The surface covered by the binder, an antibody Fv, combined a helical face of charged and aliphatic residues, a strand bearing a tryptophan, and a nearby aspartate and histidine. It belonged to a Corynebacterium ribbon-helix-helix domain protein, the antitoxin component of a toxin-antitoxin system.

Target sequence: MRIEAIEISQHEGDTLYFRTEHPETGEDRVAQLREAIENGTEFTAEDLLGRIQTIHPDNIEIWEKRRVEDTAL

Starting design: VH: EVQLVQSGAEVKKPGASVKVSCKASGYTITYQWMHWVRQAPGQGLEWIGGIYPKDGDTKYRQKFQGRVTMTADTSTSTVYMELSSLRSEDTAVYYCARGMLYPGRRGELGAMNVWGQGTLVTVSS VL: DVQVTQSPSSLSASVGDRVTITCRSSQSVTDSDGNSDLSWYLHKPGKAPQLLIYEGSVRKSGVPDRFSGSGSGTDFTLTISSLQPEDFATYYCMQYYEAPATFGQGTKVEIK

This is the structural model for those sequences.
């Protein structure tokens, strides 16, 4: 099943993928990422592999929304 | 908090040069384009150019090519703009501004979400 | 170069009025993924410009919700739904789709 995800390529580290919304609360993760980028503060969320990731905006090379396979089945 | 603090006002004669500094705090400047924008009295905002501090790559608006030099010192988190062969038309407030990371692109340009306080450069005889 | 034309160049309004400012680019500033590379700024004398809206319609965190941006392609609009005393300023749009970045000429919003 394909979903819309946040893809983040880092200057250092692996490319990471996050849901655009929290699956239980509906909290808007795109908005949280934008606010982190605006403020230079960390973004913390569970990635599509179920791992908690913390990203500092200074380490973001490119980010975008794109459709990907949901690997958390 | 991300902040940009610029050097103080300058008064120059025609033909001189001016070098304005922009010191950043609250983020690492290495991977973020820094832009310079000016506003002459009674005029709108005008983009001058930008610099990518990691490698010193620069983009300048054509009208400033040959008169402007932008440099960066990542060790002091400071970016500089030098404008030479000053004319009275160069009288303006000069701003540095950080380009914002945006989706799908590496940021040669971006929305300018953090601005320095501005530096008045007055060119008069 | 992408040219950006703003209208009106000035307007007079009262507190509580709805204000609309338009910005037109000489070519599309919306990419194939639908991202619009257009931003809106508020500028008061003696202060640095302030970012209000980026990506055509994304309100910067902390900007009051009376400010909204809309549009795509070549035509963009900033709307202030109920003008407040602190909103009397000059407003600029800027395209950042390609270098050189270019600003509109500005719209001065004055008290009536």
């Amino acid at each position: 099943m394909r979903i819309e995800a946040i893809e983040i390529s880092q200057h250092e580290g692996d490319t990471l993928y996050f849901r655009t919304e929290h699956p239980e609360t509906g909290e808007d993760r795109v908005a949280q990422l934008r606010e982190a980028i605006e403020n230079g503060t960390e973004f913390t969320a569970e990635d599509l592999l179920g791992r908690i990731q913390t990203i500092h905006p200074d380490n973001i090379e490119i980010w975008e929304k794109r459709r990907v396979e949901d690997t958390a089945l | 908090e991300v902040q940009l603090v610029q050097s103080g006002a300058e008064v120059k004669k025609p033909g001189a040069s001016v070098k304005v500094s922009c010191k950043a705090s609250g983020y690492t400047i290495t991977y973020q384009w820094m832009h310079w924008v000016r506003q002459a009295p009674g005029q709108g905002l005008e983009w001058i150019g930008g610099i990518y501090p990691k490698d010193g790559d620069t983009k300048y608006r054509q009208k400033f090519q040959g008169r402007v030099t932008m440099t960066a010192d990542t060790s002091t988190s400071t970016v500089y703009m030098e404008l030479s062969s000053l004319r009275s038309e160069d009288t303006a407030v000069y701003y540095c501004a950080r380009g914002m990371l945006y989706p799908g692109r590496r940021g040669e340009l971006g929305a300018m979400n953090v601005w320095g306080q501005g530096t008045l450069v007055t060119v008069s005889s | 170069d992408v040219q950006v034309t703003q209208s009106p160049s000035s307007l007079s309004a009262s507190v509580g009025d709805r204000v609309t400012i338009t910005c037109r680019s000489s070519q599309s500033v919306t990419d194939s993924d639908g991202n619009s590379d257009l931003s809106w700024y508020l500028h008061k004398p003696g202060k640095a410009p302030q970012l209000l809206i980026y990506e055509g319609s994304v309100r910067k965190s902390g900007v009051p919700d009376r400010f909204s941006g809309s549009g795509s392609g070549t035509d963009f609009t900033l709307t202030i739904s109920s003008l407040q005393p602190e909103d009397f300023a000059t407003y600029y749009c800027m395209q950042y789709y390609e270098a050189p970045a270019t600003f509109g000429q500005g719209t001065k919003v004055e008290i009536k």

All structures and binding outcomes were computational predictions, and none came from an assay. Numbering ran sequentially along each chain, with VH or VL marking binder residues. Each variant was built from, and compared with, the best design so far, termed the incumbent.

After VH asparagine 113 was changed to tyrosine, the binder was predicted to hold the target more loosely than the incumbent. This CDR-H3 asparagine had hydrogen-bonded to the backbone of target Glu38. The variant could not be placed reliably, perhaps because a bulky ring could not reproduce that short polar link.

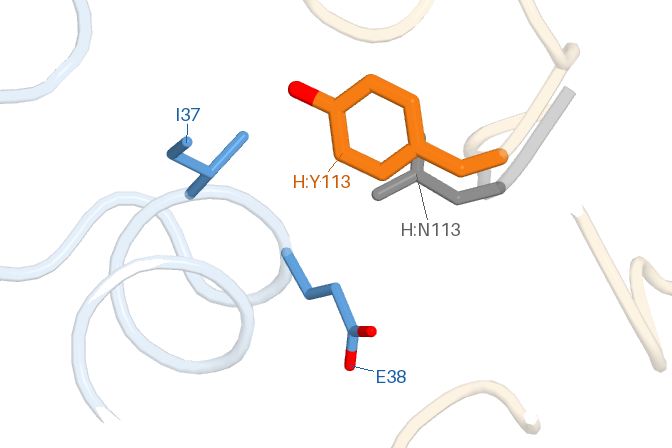
VH asparagine 113 (gray) to tyrosine (orange), with target Ile37 and Glu38 (blue). The close-ups each come from a single predicted structure, whose polar contacts are dashed; the text counts only contacts that most of the models share.

The computed affinity conferred by VH tyrosine 102 to tryptophan trailed that of the incumbent. The tyrosine, in CDR-H3, had only grazed target Trp63. No dependable arrangement emerged with the larger ring, and the contacts did not explain the decline.

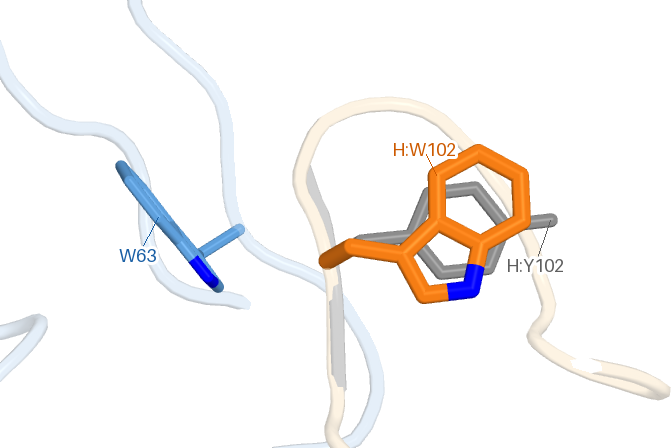
VH tyrosine 102 to tryptophan, beside target Trp63.

The variant combining VH arginine 105 to leucine (CDR-H3) with VL lysine 60 to glycine (CDR-L2) was expected to bind far worse. The original residues had merely brushed target Ile62 and Glu38, respectively, and the new complex was uncertain. Losing two positive charges near an acidic surface may have been responsible.

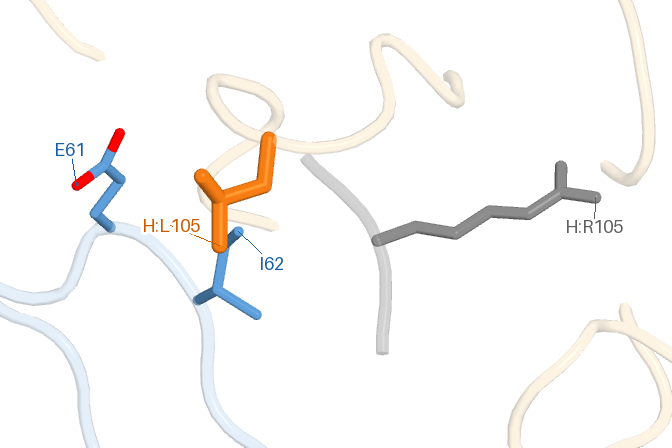
VH arginine 105 to leucine, overlaid on the earlier pose, with target Glu61 and Ile62.

When VL tyrosine 54 was changed to isoleucine, predicted affinity fell sharply. This framework tyrosine had both packed against target Glu38 and hydrogen-bonded to it. Isoleucine offered neither a flat ring nor a hydroxyl, a plausible reason why no convincing complex was obtained.

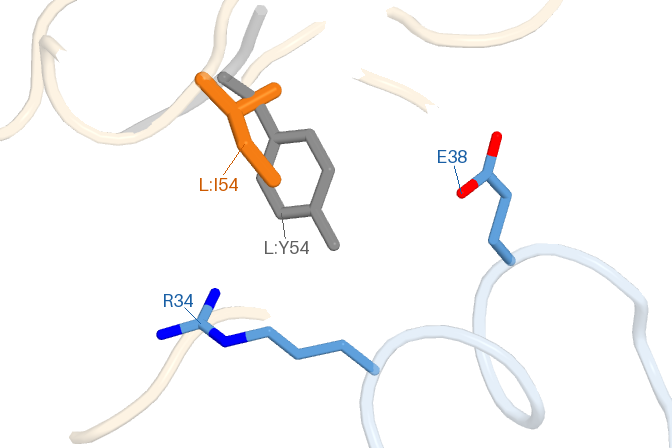
VL tyrosine 54 to isoleucine, with target Arg34 and Glu38.

The VH tyrosine 31 to leucine variant was expected to show much weaker binding than the incumbent. The CDR-H1 tyrosine had rested against target His11, whereas the leucine's placement was unresolved. An aromatic ring may have suited the histidine better than a branched aliphatic group.

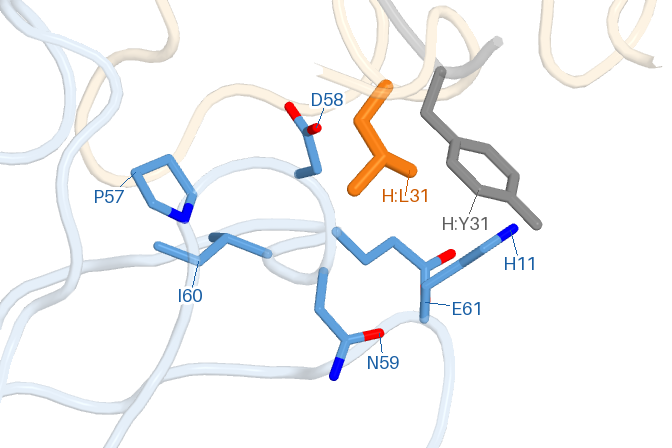
VH tyrosine 31 to leucine, with target His11 and Pro57 through Glu61.

After VH methionine 100 was changed to leucine, the modelled binder gripped the target more tightly, and it became the incumbent. Both side chains packed from CDR-H3 against target Ile37 and Glu38. With the partners unchanged, the gain may have reflected a better fit by the less flexible leucine.

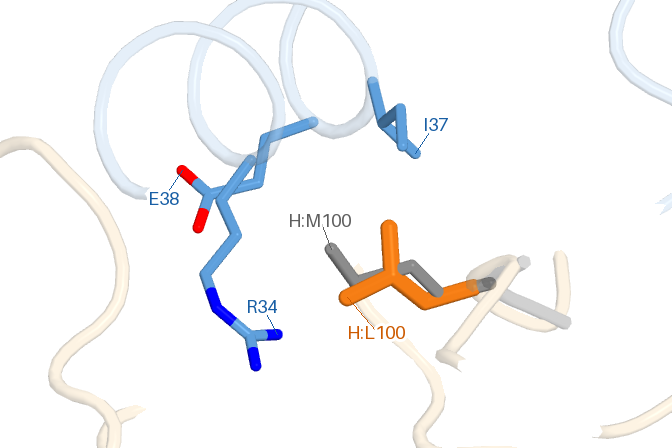
VH methionine 100 to leucine, with target Arg34, Ile37 and Glu38.

The predicted affinity conferred by VH arginine 98 to tyrosine with VL lysine 60 to asparagine lagged far behind the incumbent's. The CDR-H3 arginine had hydrogen-bonded to the backbone of target Glu38, a residue the lysine scarcely reached. The variant lacked a trustworthy pose; loss of that bond or of positive charge could have contributed.

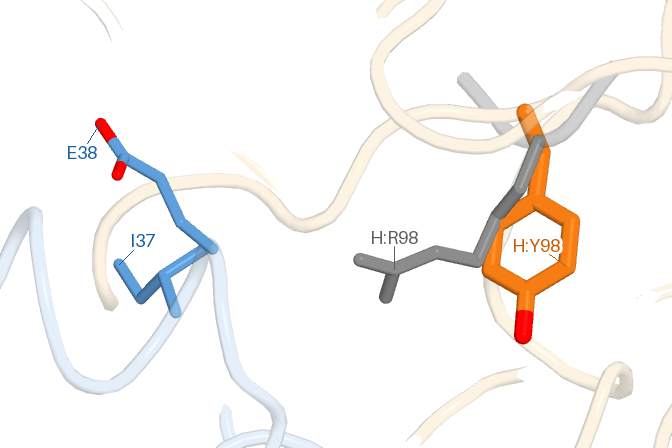
VH arginine 98 to tyrosine, overlaid on the earlier pose, with target Ile37 and Glu38.

The variant pairing VH arginine 98 to serine with VH arginine 106 to glutamine was computed to bind far worse. Its orientation was uncertain, but serine was probably too short to reach the backbone of target Glu38. VH Arg106, also in CDR-H3, had no persistent contact in the incumbent, although its charge may have mattered.

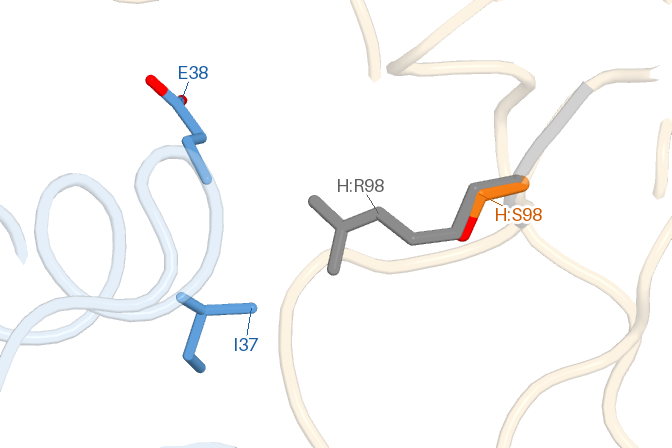
VH arginine 98 to serine, overlaid on the earlier pose, with target Ile37 and Glu38.

When VH proline 103 to isoleucine and VL tyrosine 54 to arginine were introduced, modelled affinity dropped steeply. The CDR-H3 proline had lain against target Trp63, while the tyrosine had engaged target Glu38. No reliable geometry resulted, and contacts with both strand and helix may have suffered.

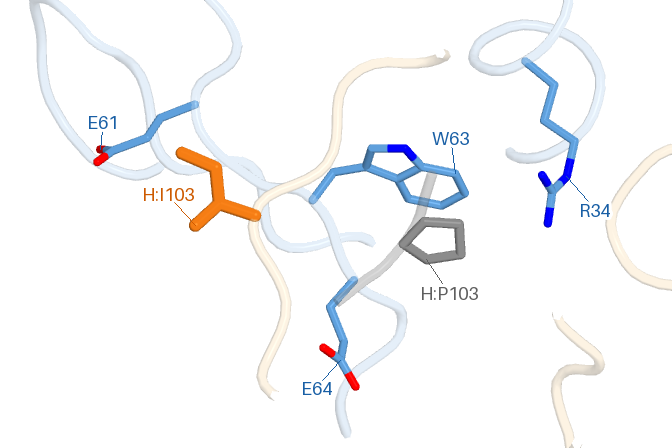
VH proline 103 to isoleucine, overlaid on the earlier pose, with target Arg34, Glu61, Trp63 and Glu64.

The variant carrying VH threonine 28 to lysine and VH tyrosine 52 to threonine was expected to show stronger binding, and both changes were retained. In CDR-H1, the lysine kept the packing and backbone hydrogen bond with target Asp58 but lost the threonine's side-chain bond. In CDR-H2, a marginal contact with target His11 disappeared. Positive charge near the aspartate may have helped, but no salt bridge appeared, and neither change was examined alone.

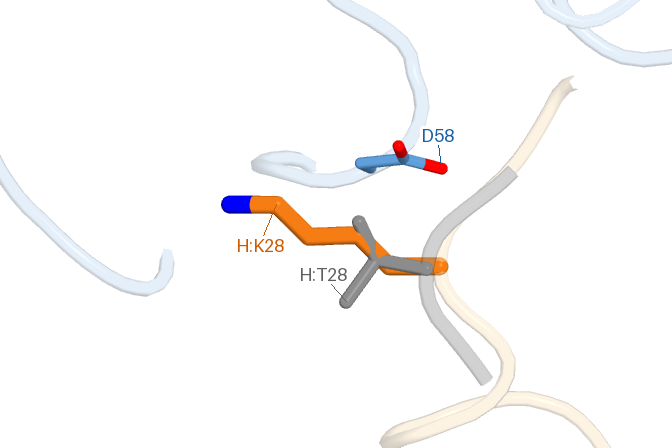
VH threonine 28 to lysine, beside target Asp58.

After VH tyrosine 27 to phenylalanine (CDR-H1) and VL lysine 60 to glutamate were introduced, the predicted hold was far looser than the incumbent's. The replaced residues had only skimmed target Asp58 and Glu38, respectively. Repulsion between the new glutamate and target Glu38 was plausible, though the complex was poorly defined and the lost hydroxyl could also have mattered.

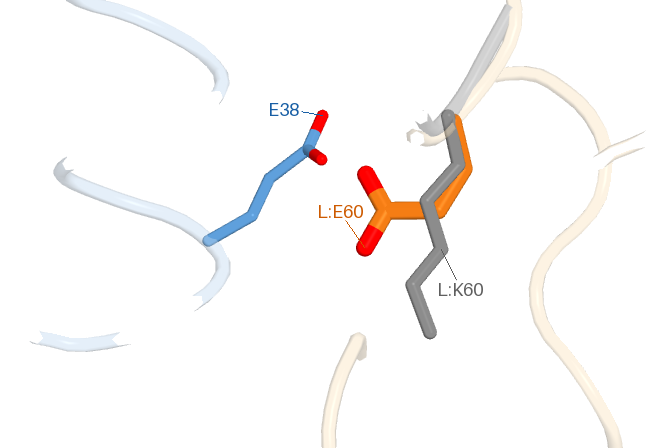
VL lysine 60 to glutamate, overlaid on the earlier pose, with target Glu38.

The computed affinity conferred by VH glycine 104 to aspartate fell far short of the incumbent's. The CDR-H3 glycine had formed a backbone-to-backbone hydrogen bond with target Trp63, whereas aspartate made only glancing contact with target Ile62, Trp63 and Glu64. VH Arg98 also lost its bond to the backbone of target Glu38. An acidic side chain probably hindered close approach to this acidic strand.

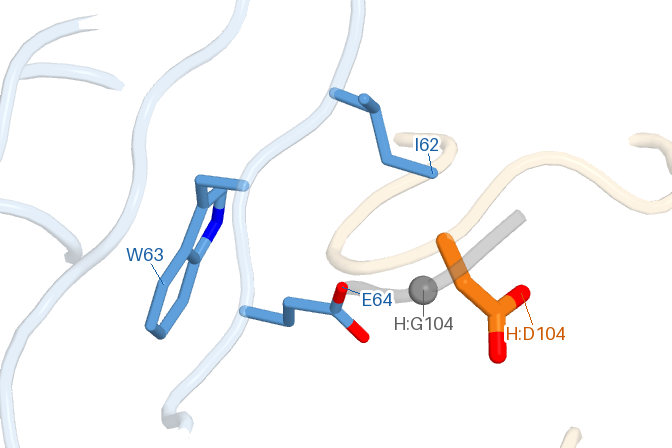
VH glycine 104 to aspartate, with target Ile62, Trp63 and Glu64.

The VL tyrosine 54 to aspartate variant was predicted to bind far worse. The short, negative side chain kept neither the packing nor the hydrogen bond with target Glu38. Elsewhere, VH Leu100 lost its packing against target Ile37, and VH Lys28 lost its contacts with target Asp58. New hydrogen bonds joined VH Thr30 to that aspartate and VH Tyr31 to target Glu12, suggesting a shifted interface that did not compensate.

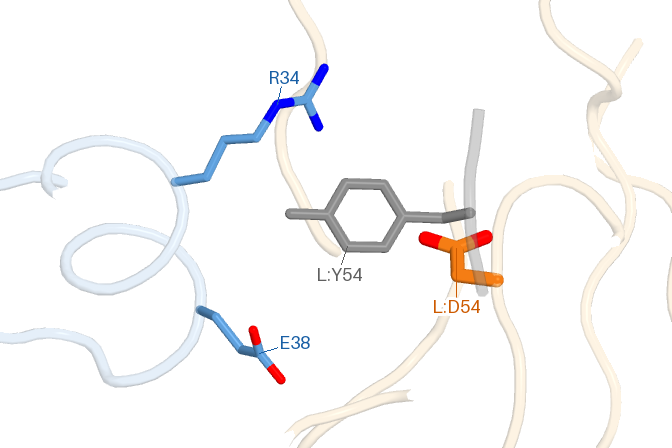
VL tyrosine 54 to aspartate, with target Arg34 and Glu38.

When VL lysine 60 to tyrosine and VL serine 61 to arginine entered CDR-L2, expected affinity fell greatly. The serine had packed against target Glu35 and made a backbone hydrogen bond to target Glu38, which the lysine hardly met. The variant's binding mode remained unclear, but two bulky replacements may have crowded the helix.

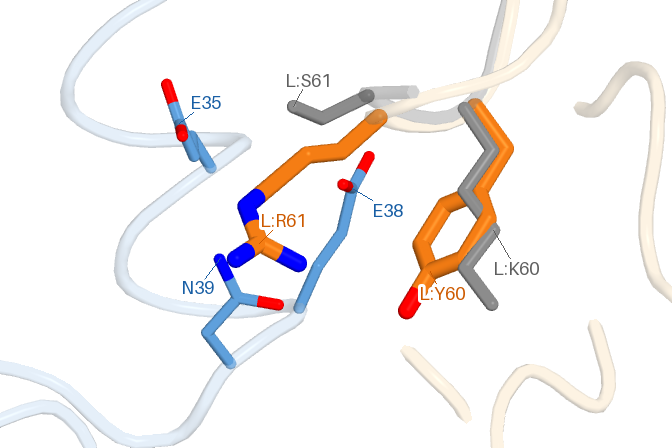
VL lysine 60 to tyrosine and serine 61 to arginine, overlaid on the earlier pose, with target Glu35, Glu38 and Asn39.

The variant with VH tyrosine 102 to glycine and VL aspartate 33 to asparagine was predicted to show stronger binding, and it replaced the incumbent. Neither original residue had a lasting contact in the preceding design. The glycine lightly touched target Trp63 and the CDR-L1 asparagine grazed target Glu64, while VH Leu101 ceased packing against target Ile37. Because VL Asp33 had lain near target Glu64 in the starting design, reduced repulsion was one possible explanation; greater freedom in CDR-H3 was another.

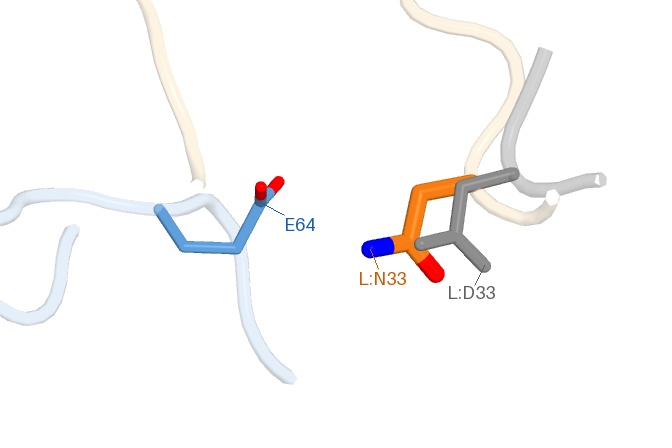
VL aspartate 33 to asparagine, beside target Glu64.

This variant was the best overall, with a confidently modelled interface and far better predicted binding than the starting design. It carried VH Lys28, Thr52, Leu100 and Gly102, together with VL Asn33.

Final design: VH: EVQLVQSGAEVKKPGASVKVSCKASGYKITYQWMHWVRQAPGQGLEWIGGITPKDGDTKYRQKFQGRVTMTADTSTSTVYMELSSLRSEDTAVYYCARGLLGPGRRGELGAMNVWGQGTLVTVSS VL: DVQVTQSPSSLSASVGDRVTITCRSSQSVTDSNGNSDLSWYLHKPGKAPQLLIYEGSVRKSGVPDRFSGSGSGTDFTLTISSLQPEDFATYYCMQYYEAPATFGQGTKVEIK

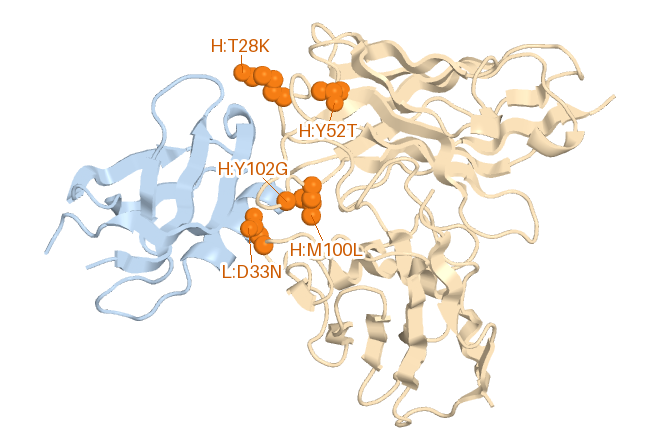
The final complex, with the target pale blue, the binder pale orange and side chains differing from the start as orange spheres.

Taken together, the predictions favored a binder that surrounded target Ile37 and Glu38, using leucine at VH 100 for packing, tyrosine at VL 54 for its ring and hydroxyl, and VH Arg98 and Asn113 for hydrogen bonds to the target backbone. The small VL Ser61 lay against the same helix, and VL Glu55 paired with target Arg34. Along the strand, the preferred arrangement set VH Leu101 and Pro103 against target Trp63, with glycine at VH 104 permitting backbone pairing and VH Arg106 forming a salt bridge with target Glu61. Aromatic VH Tyr31 covered target His11, and VH Lys28 met target Asp58. The predictions disfavored aspartate at VH 104 or VL 54, aliphatic replacements for the contacting tyrosines, larger side chains at VH 102 or 113, and, on the evidence of paired changes only, removal of positive charge near this acidic surface.